# An antibody Fv against a mycobacterial EthD domain-containing protein

A histidine in a surface loop marks this site on an EthD domain-containing protein from Mycobacterium. The loop mixes greasy and polar side chains and follows a helix that completes the site.

Target: MPHAIMLAFTQPTSPESEEAFNDWYSNKHIRDLVTIPGVIAATRYEIAHDVETLPGVGGPEQKYLAIYEIEGETDADLESFAETLRNALTDGTADISVHLDMTRLGASLCLPLTERLERAATTETSPA

Starting Fv: VH: QVQLQQSGPELEKPGASVKISCKASGYDFTYSTINWVKQSHGKSLEWIGLILILLNLISYNQKFRGKATLTVDKSSSTAYMDLLSLTSEDSAVYFCARRDFTEPFQMYWGSGTPVTVSS VL: DIELTQSPAIMSASPGEKVTMTCSASSSVTDLHWYQQKSGTSPKRWIYDISNLDSGVPGRFSGSGSGNSYSLTISSVEAEDDATYYCQQLTSLRTTFGSGTKVEIK

Predicted structure:
Amino acid sequence: MPHAIMLAFTQPTSPESEEAFNDWYSNKHIRDLVTIPGVIAATRYEIAHDVETLPGVGGPEQKYLAIYEIEGETDADLESFAETLRNALTDGTADISVHLDMTRLGASLCLPLTERLERAATTETSPA
Amino acid sequence: QVQLQQSGPELEKPGASVKISCKASGYDFTYSTINWVKQSHGKSLEWIGLILILLNLISYNQKFRGKATLTVDKSSSTAYMDLLSLTSEDSAVYFCARRDFTEPFQMYWGSGTPVTVSS
Amino acid sequence: DIELTQSPAIMSASPGEKVTMTCSASSSVTDLHWYQQKSGTSPKRWIYDISNLDSGVPGRFSGSGSGNSYSLTISSVEAEDDATYYCQQLTSLRTTFGSGTKVEIK
Repeated sequence: MPHAIMLAFTQPTSPESEEAFNDWYSNKHIRDLVTIPGVIAATRYEIAHDVETLPGVGGPEQKYLAIYEIEGETDADLESFAETLRNALTDGTADISVHLDMTRLGASLCLPLTERLERAATTETSPA
Repeated sequence: QVQLQQSGPELEKPGASVKISCKASGYDFTYSTINWVKQSHGKSLEWIGLILILLNLISYNQKFRGKATLTVDKSSSTAYMDLLSLTSEDSAVYFCARRDFTEPFQMYWGSGTPVTVSS
Repeated sequence: DIELTQSPAIMSASPGEKVTMTCSASSSVTDLHWYQQKSGTSPKRWIYDISNLDSGVPGRFSGSGSGNSYSLTISSVEAEDDATYYCQQLTSLRTTFGSGTKVEIK
């Protein structure tokens, strides 16, 4: 089974703060979060709002997404991770930029439902 | 108008505890942080910690873990700081300071609460 | 947390002199402010976002810097500038203050 994940949907407080927001998030915040017990890996994404996925299908309104792979197999494990994350913010192991828009912050913890499904590799010619 | 009204001066004995209040008015209390800052006589400013009210998230300067406890009562728009096991080194003026989500560069300071711990 | 080191701790100046004080950060910051504090009062924001003078601040004050090195300069000090000046970083919600530079006008 793949790892559980945490999704963090974020954006800066204003266009003027966007450069500082991204600098903090990419160069400090995400690095601090991977030091937290239970975090396996992290990747940041920019949401491509100018690219339509399907006609009439909306997406999240935030500009950025971070995906954290985390340890956990049950809801209780996820609750334990949430407590660990809160403690890291309380003691300063992780920090929050003044440029993060707190009113538009979204976060979710997810358990995997399937194995990782991959497209089959191209078959090479076998000897007869 | 943003107003932060702090509780009055405190005189305490070593080993006692004290609770300082900071009542906010004139703005939306939920969409702000309340910071606490210590200033000993003739000394620099030390950040103690904050409450991010929207998320009920507290963050401490590790130097003050175990010394200070921050709480909030949203219904009265009041933030509190408890100082525990007082010593003479805790004698200082304690400020609360508000930071609004919409004004990231501005902190609005209370008038300060003097705390004196008898030696 | 980001440590701010101010230098010098104390300086003396005569009216009309140029003074410069520095604030060094342990890691890069983007939002640095300066406060002036006179005894018995709350700190007053003096320069915000590195170089912007707050309302009512005399034009003889200036701020500069980037990354982890910042300065406050008074081009020609006056008696009323006798105060302690603190730098503050607000890059994160976990704010920190410098130790202060006390300016004594003789």

All structures and outcomes here came from structure prediction, not experiment. Numbering is sequential along each chain.

At the start, light-chain CDR-L3 ran along target Asp95 to Val98, while light-chain Asp31 hydrogen-bonded to target His99. Heavy-chain CDR-H3 covered target His99, Met102 and Thr103, and CDR-H2 reached target Leu89 and Thr90 in the helix. Each variant was built on the incumbent, the best design so far, and compared with it.

## Heavy-chain S59G and light-chain S92L

Heavy-chain S59G with light-chain S92L scored level with the incumbent, which stayed. Light-chain Leu92 traded serine's hydrogen bond to target Asp95 for a backbone bond with Ile96 and packing against Ile96 and Met102. Heavy-chain Gly59 lost the bond to target Leu89, and its neighbours lost theirs to Thr90. Gains and losses may have cancelled.

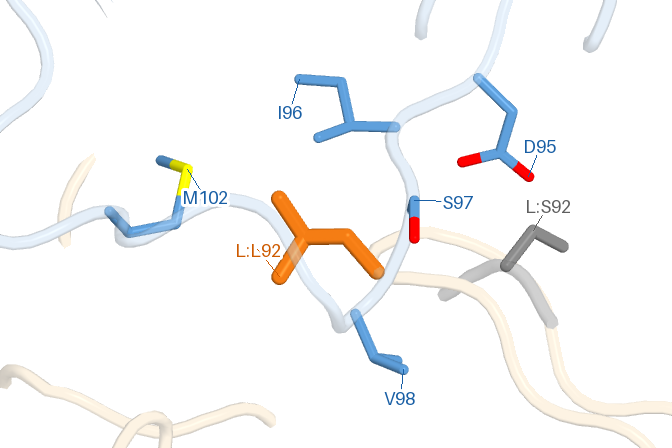
Light-chain S92L near target Ile96 and Met102, old binder laid onto the new pose, with the old side chain gray, the new orange and target residues blue. Here and below, any dashes link polar atoms that lie close in one sampled model; the text goes by what most predictions agree on, which may be fewer bonds.

## Heavy-chain L57Y and light-chain L93A

With heavy-chain L57Y and light-chain L93A, the modelled interface deteriorated sharply. Heavy-chain Leu57 had rested on target Leu89, and light-chain Leu93 on target Ile96 and Met102. The variant could not be placed reliably, leaving no new contacts to interpret and no way to divide the blame.

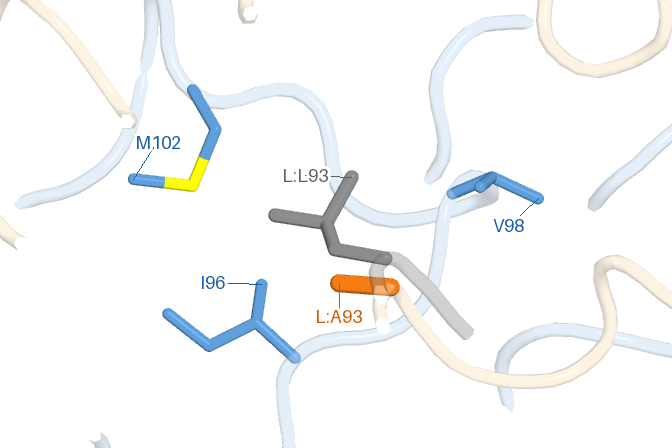
Light-chain L93A with target Ile96, Val98 and Met102.

## Heavy-chain P104F

Heavy-chain P104F was inferior by the score. The CDR-H3 proline had only grazed target Val98, and phenylalanine found no consistent partner. Proline's rigidity may have helped shape the loop.

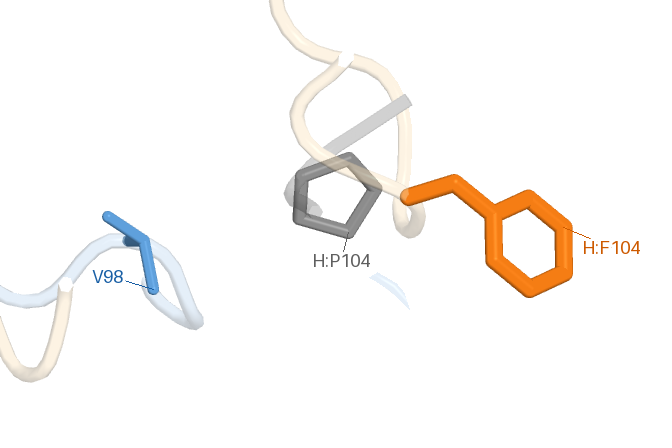
Heavy-chain P104F beside target Val98.

## Heavy-chain I58V

Heavy-chain I58V made no real difference and was not kept. Both residues bonded to target Thr90 through their backbone, which presumably made the missing methyl group unimportant.

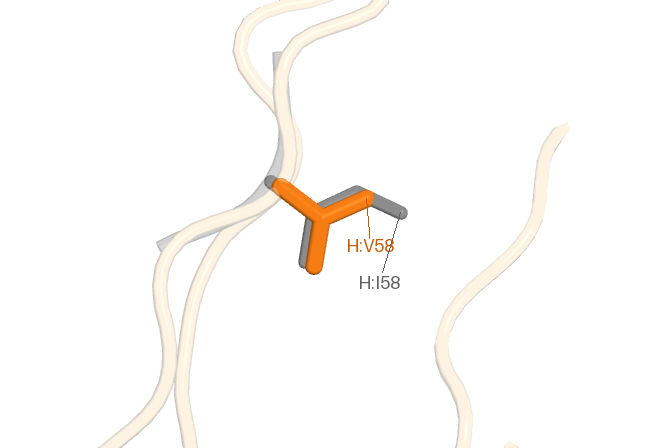
Heavy-chain I58V, with no target residue close enough to draw.

## Heavy-chain L54F

Heavy-chain L54F scored below the incumbent. Leucine and phenylalanine alike merely brushed target Met102 from CDR-H2, so the contacts do not explain the drop.

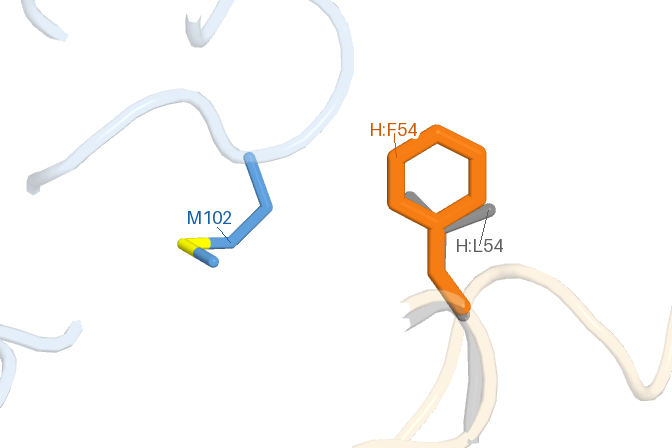
Heavy-chain L54F near target Met102.

## Heavy-chain F101V and F105Y

Heavy-chain F101V and F105Y together improved the modelled interface and became the incumbent. The smaller Val101 kept target Met102 but released Thr103, and Tyr105 lay against target His99 as phenylalanine had. Heavy-chain Pro104 now also met target His99, light-chain Leu90 met target Val98, and heavy-chain Leu55 made a backbone bond to target Arg86. CDR-H3 may have settled more snugly, though neither mutation was tested alone.

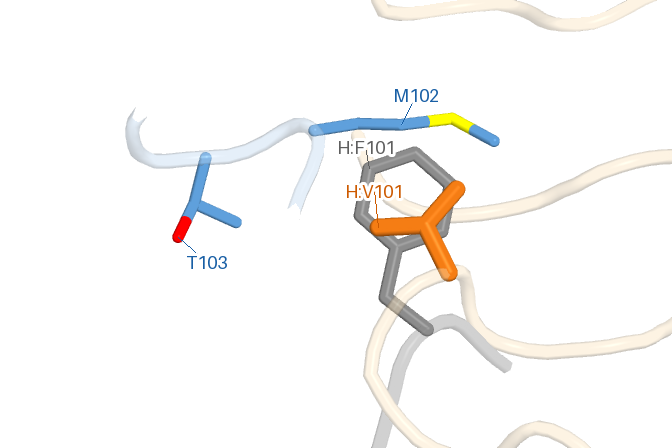
Heavy-chain F101V with target Met102 and Thr103.

## Heavy-chain L55V

Heavy-chain L55V left the score about even, and leucine stayed. Valine exchanged the backbone bond to target Arg86 for packing on Met102, which light-chain Leu93 stopped touching. Contacts seemed to be redistributed without net gain.

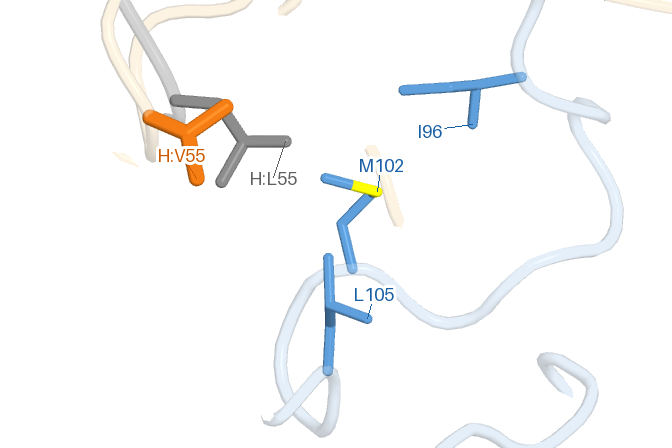
Heavy-chain L55V with target Ile96, Met102 and Leu105.

## Heavy-chain R99F and light-chain L93F

The pairing of heavy-chain R99F and light-chain L93F was inferior by the score. Heavy-chain Phe99 leaned on target Val98, as arginine had. Light-chain Phe93 kept leucine's contacts and added target Ser97 and Val98. However, heavy-chain Pro104 left target His99, and light-chain Arg94 lost a backbone bond to target Asp95, perhaps outweighing the extra packing.

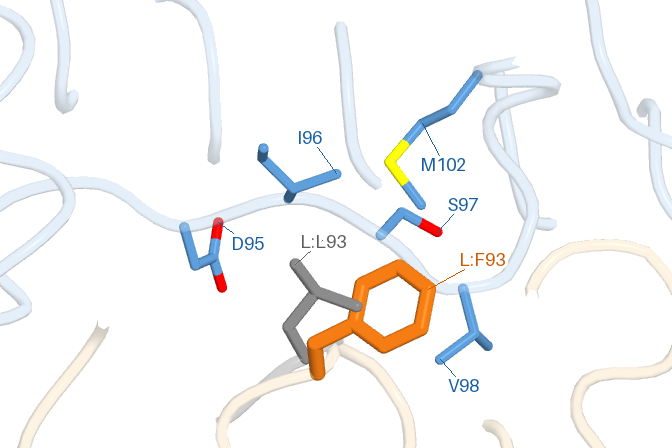
Light-chain L93F along target Asp95 to Val98 and Met102.

## Heavy-chain R99F and light-chain D31E

Combining heavy-chain R99F with light-chain D31E also scored below the incumbent. Light-chain Glu31 preserved aspartate's hydrogen bond and packing with target His99, and heavy-chain Phe99 still touched target Val98. Heavy-chain Pro104 again lost target His99. That repeated loss cast suspicion on R99F, although it was never isolated.

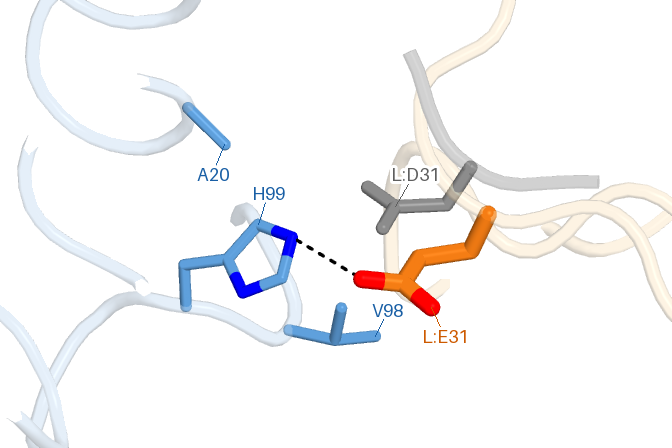
Light-chain D31E with target Val98 and His99.

## Light-chain S92G

Light-chain S92G fell far below the incumbent. Serine had packed against and hydrogen-bonded to target Asp95, whereas glycine offered only a backbone bond. Heavy-chain Ile58, Ser59 and Tyr60 also lost their bonds to target Leu89 and Thr90. Removing the side chain may have loosened CDR-L3 with nothing to compensate.

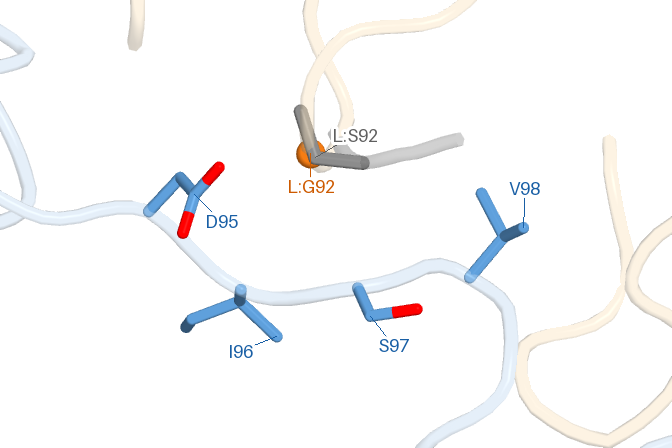
Light-chain S92G beside target Asp95 to Val98.

## Light-chain S92I

Light-chain S92I was superior by the score and was carried forward. In place of serine's contact with target Asp95, isoleucine paired its backbone with Ile96 and packed against Ile96, Val98 and Met102. Light-chain Leu93 moved over to target Leu89 and Asp95, still touching Ile96. Heavy-chain Ser59 and Tyr60 lost bonds to the helix, while heavy-chain Arg65 gained one to target Thr90.

The branched hydrocarbon probably suited this greasy patch. Leucine had occupied it similarly without a gain, but had missed target Val98 and was accompanied by heavy-chain S59G.

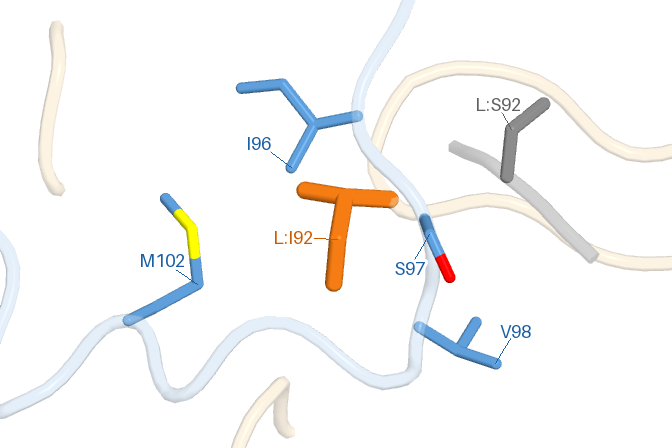
Light-chain S92I with target Ile96, Val98 and Met102, old binder laid onto the new pose.

## Light-chain L93A

On this new background, the modelled interface deteriorated with light-chain L93A alone. Alanine retained the backbone bond to target Asp95 but gave up packing against Leu89, Asp95 and Ile96. Heavy-chain contacts with the helix also rearranged. The position apparently needed bulk to span helix and loop.

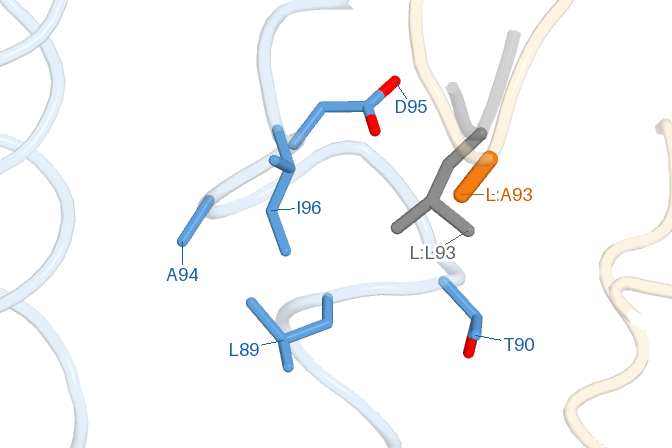
Light-chain L93A with target Leu89, Asp95 and Ile96.

## Heavy-chain N56S

Heavy-chain N56S scored much like the incumbent and was set aside. Its CDR-H2 backbone bond to target Arg86 persisted, suggesting that either small polar side chain would serve.

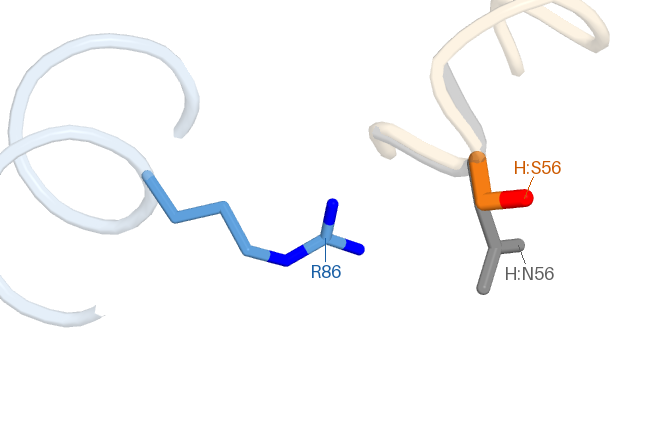
Heavy-chain N56S beside target Arg86.

## Heavy-chain Y31D and light-chain L93F

Heavy-chain Y31D with light-chain L93F scored above the incumbent and replaced it. Light-chain Phe93 kept all of leucine's contacts and added target Thr90. In CDR-H1, heavy-chain Asp31 largely withdrew from target Thr103, which heavy-chain Leu54 now covered. Heavy-chain Ser59 gained a bond to target Thr90, while heavy-chain Leu55 and Asn56 lost theirs to target Arg86.

Neither mutation can take sole credit. The phenyl ring plausibly fitted better here than in its earlier appearance, when it faced the loop rather than the helix and came with heavy-chain R99F.

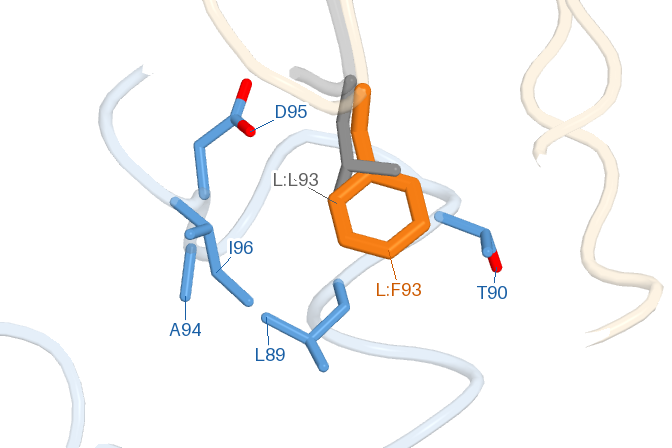
Light-chain L93F with target Leu89, Thr90, Asp95 and Ile96.

## Heavy-chain T102L and Y105H

Heavy-chain T102L plus Y105H proved inferior by the score. Leu102 kept threonine's contact with target Thr103 and added Asp101, but His105 scarcely reached target His99, which tyrosine had covered. Light-chain Phe93 also lost packing on target Asp95, though light-chain Arg94 gained contacts nearby. The smaller ring, or a greasy leucine beside a carboxylate, could have been responsible.

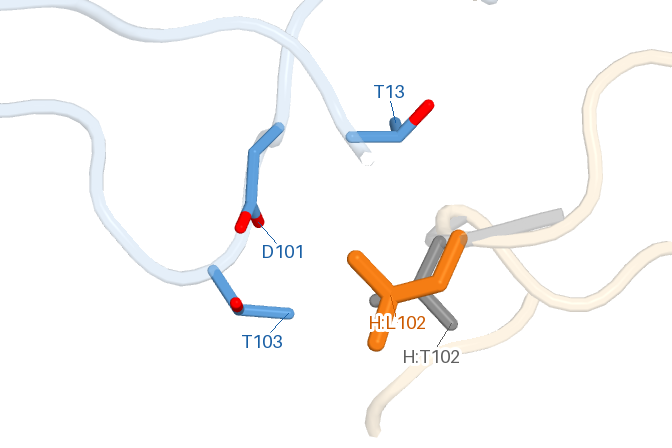
Heavy-chain T102L with target Asp101 and Thr103.

## What this target wants from a binder

The best design carried heavy-chain Y31D, F101V and F105Y with light-chain S92I and L93F. It scored far above the start, with a confidently predicted interface.

Final Fv: VH: QVQLQQSGPELEKPGASVKISCKASGYDFTDSTINWVKQSHGKSLEWIGLILILLNLISYNQKFRGKATLTVDKSSSTAYMDLLSLTSEDSAVYFCARRDVTEPYQMYWGSGTPVTVSS VL: DIELTQSPAIMSASPGEKVTMTCSASSSVTDLHWYQQKSGTSPKRWIYDISNLDSGVPGRFSGSGSGNSYSLTISSVEAEDDATYYCQQLTIFRTTFGSGTKVEIK

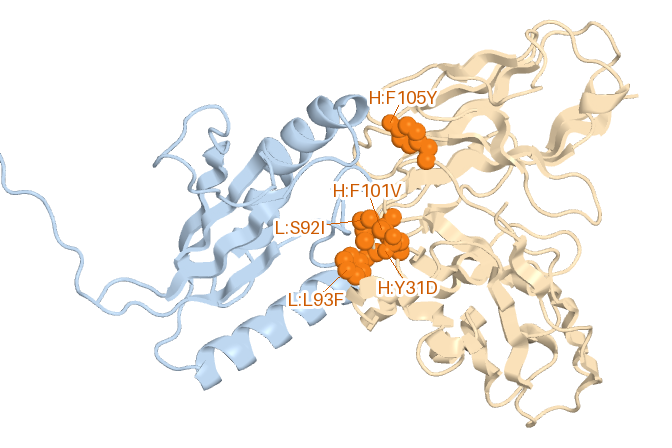
The final complex, target pale blue and binder pale orange, with side chains changed from the start as orange spheres.

The predictions favor a hydrophobic core in CDR-L3. Light-chain position 92 did best as isoleucine, pairing backbones with target Ile96 and packing into Ile96, Val98 and Met102. Light-chain position 93 called for a large nonpolar residue bridging to target Leu89 and Thr90, while light-chain Thr91 supplied a hydrogen bond to target Asp95.

Target His99 was best served by light-chain Asp31 as a polar partner, with heavy-chain Tyr105 and Pro104 packed against it. Compact heavy-chain Val101 and Thr102 covered target Met102 and Thr103. CDR-H2 tolerated conservative changes at heavy-chain positions 55, 56 and 58.

The predictions argue against stripping light-chain positions 92 and 93 to glycine and alanine, respectively, and against phenylalanine at heavy-chain positions 54 and 104 or, less certainly, 99.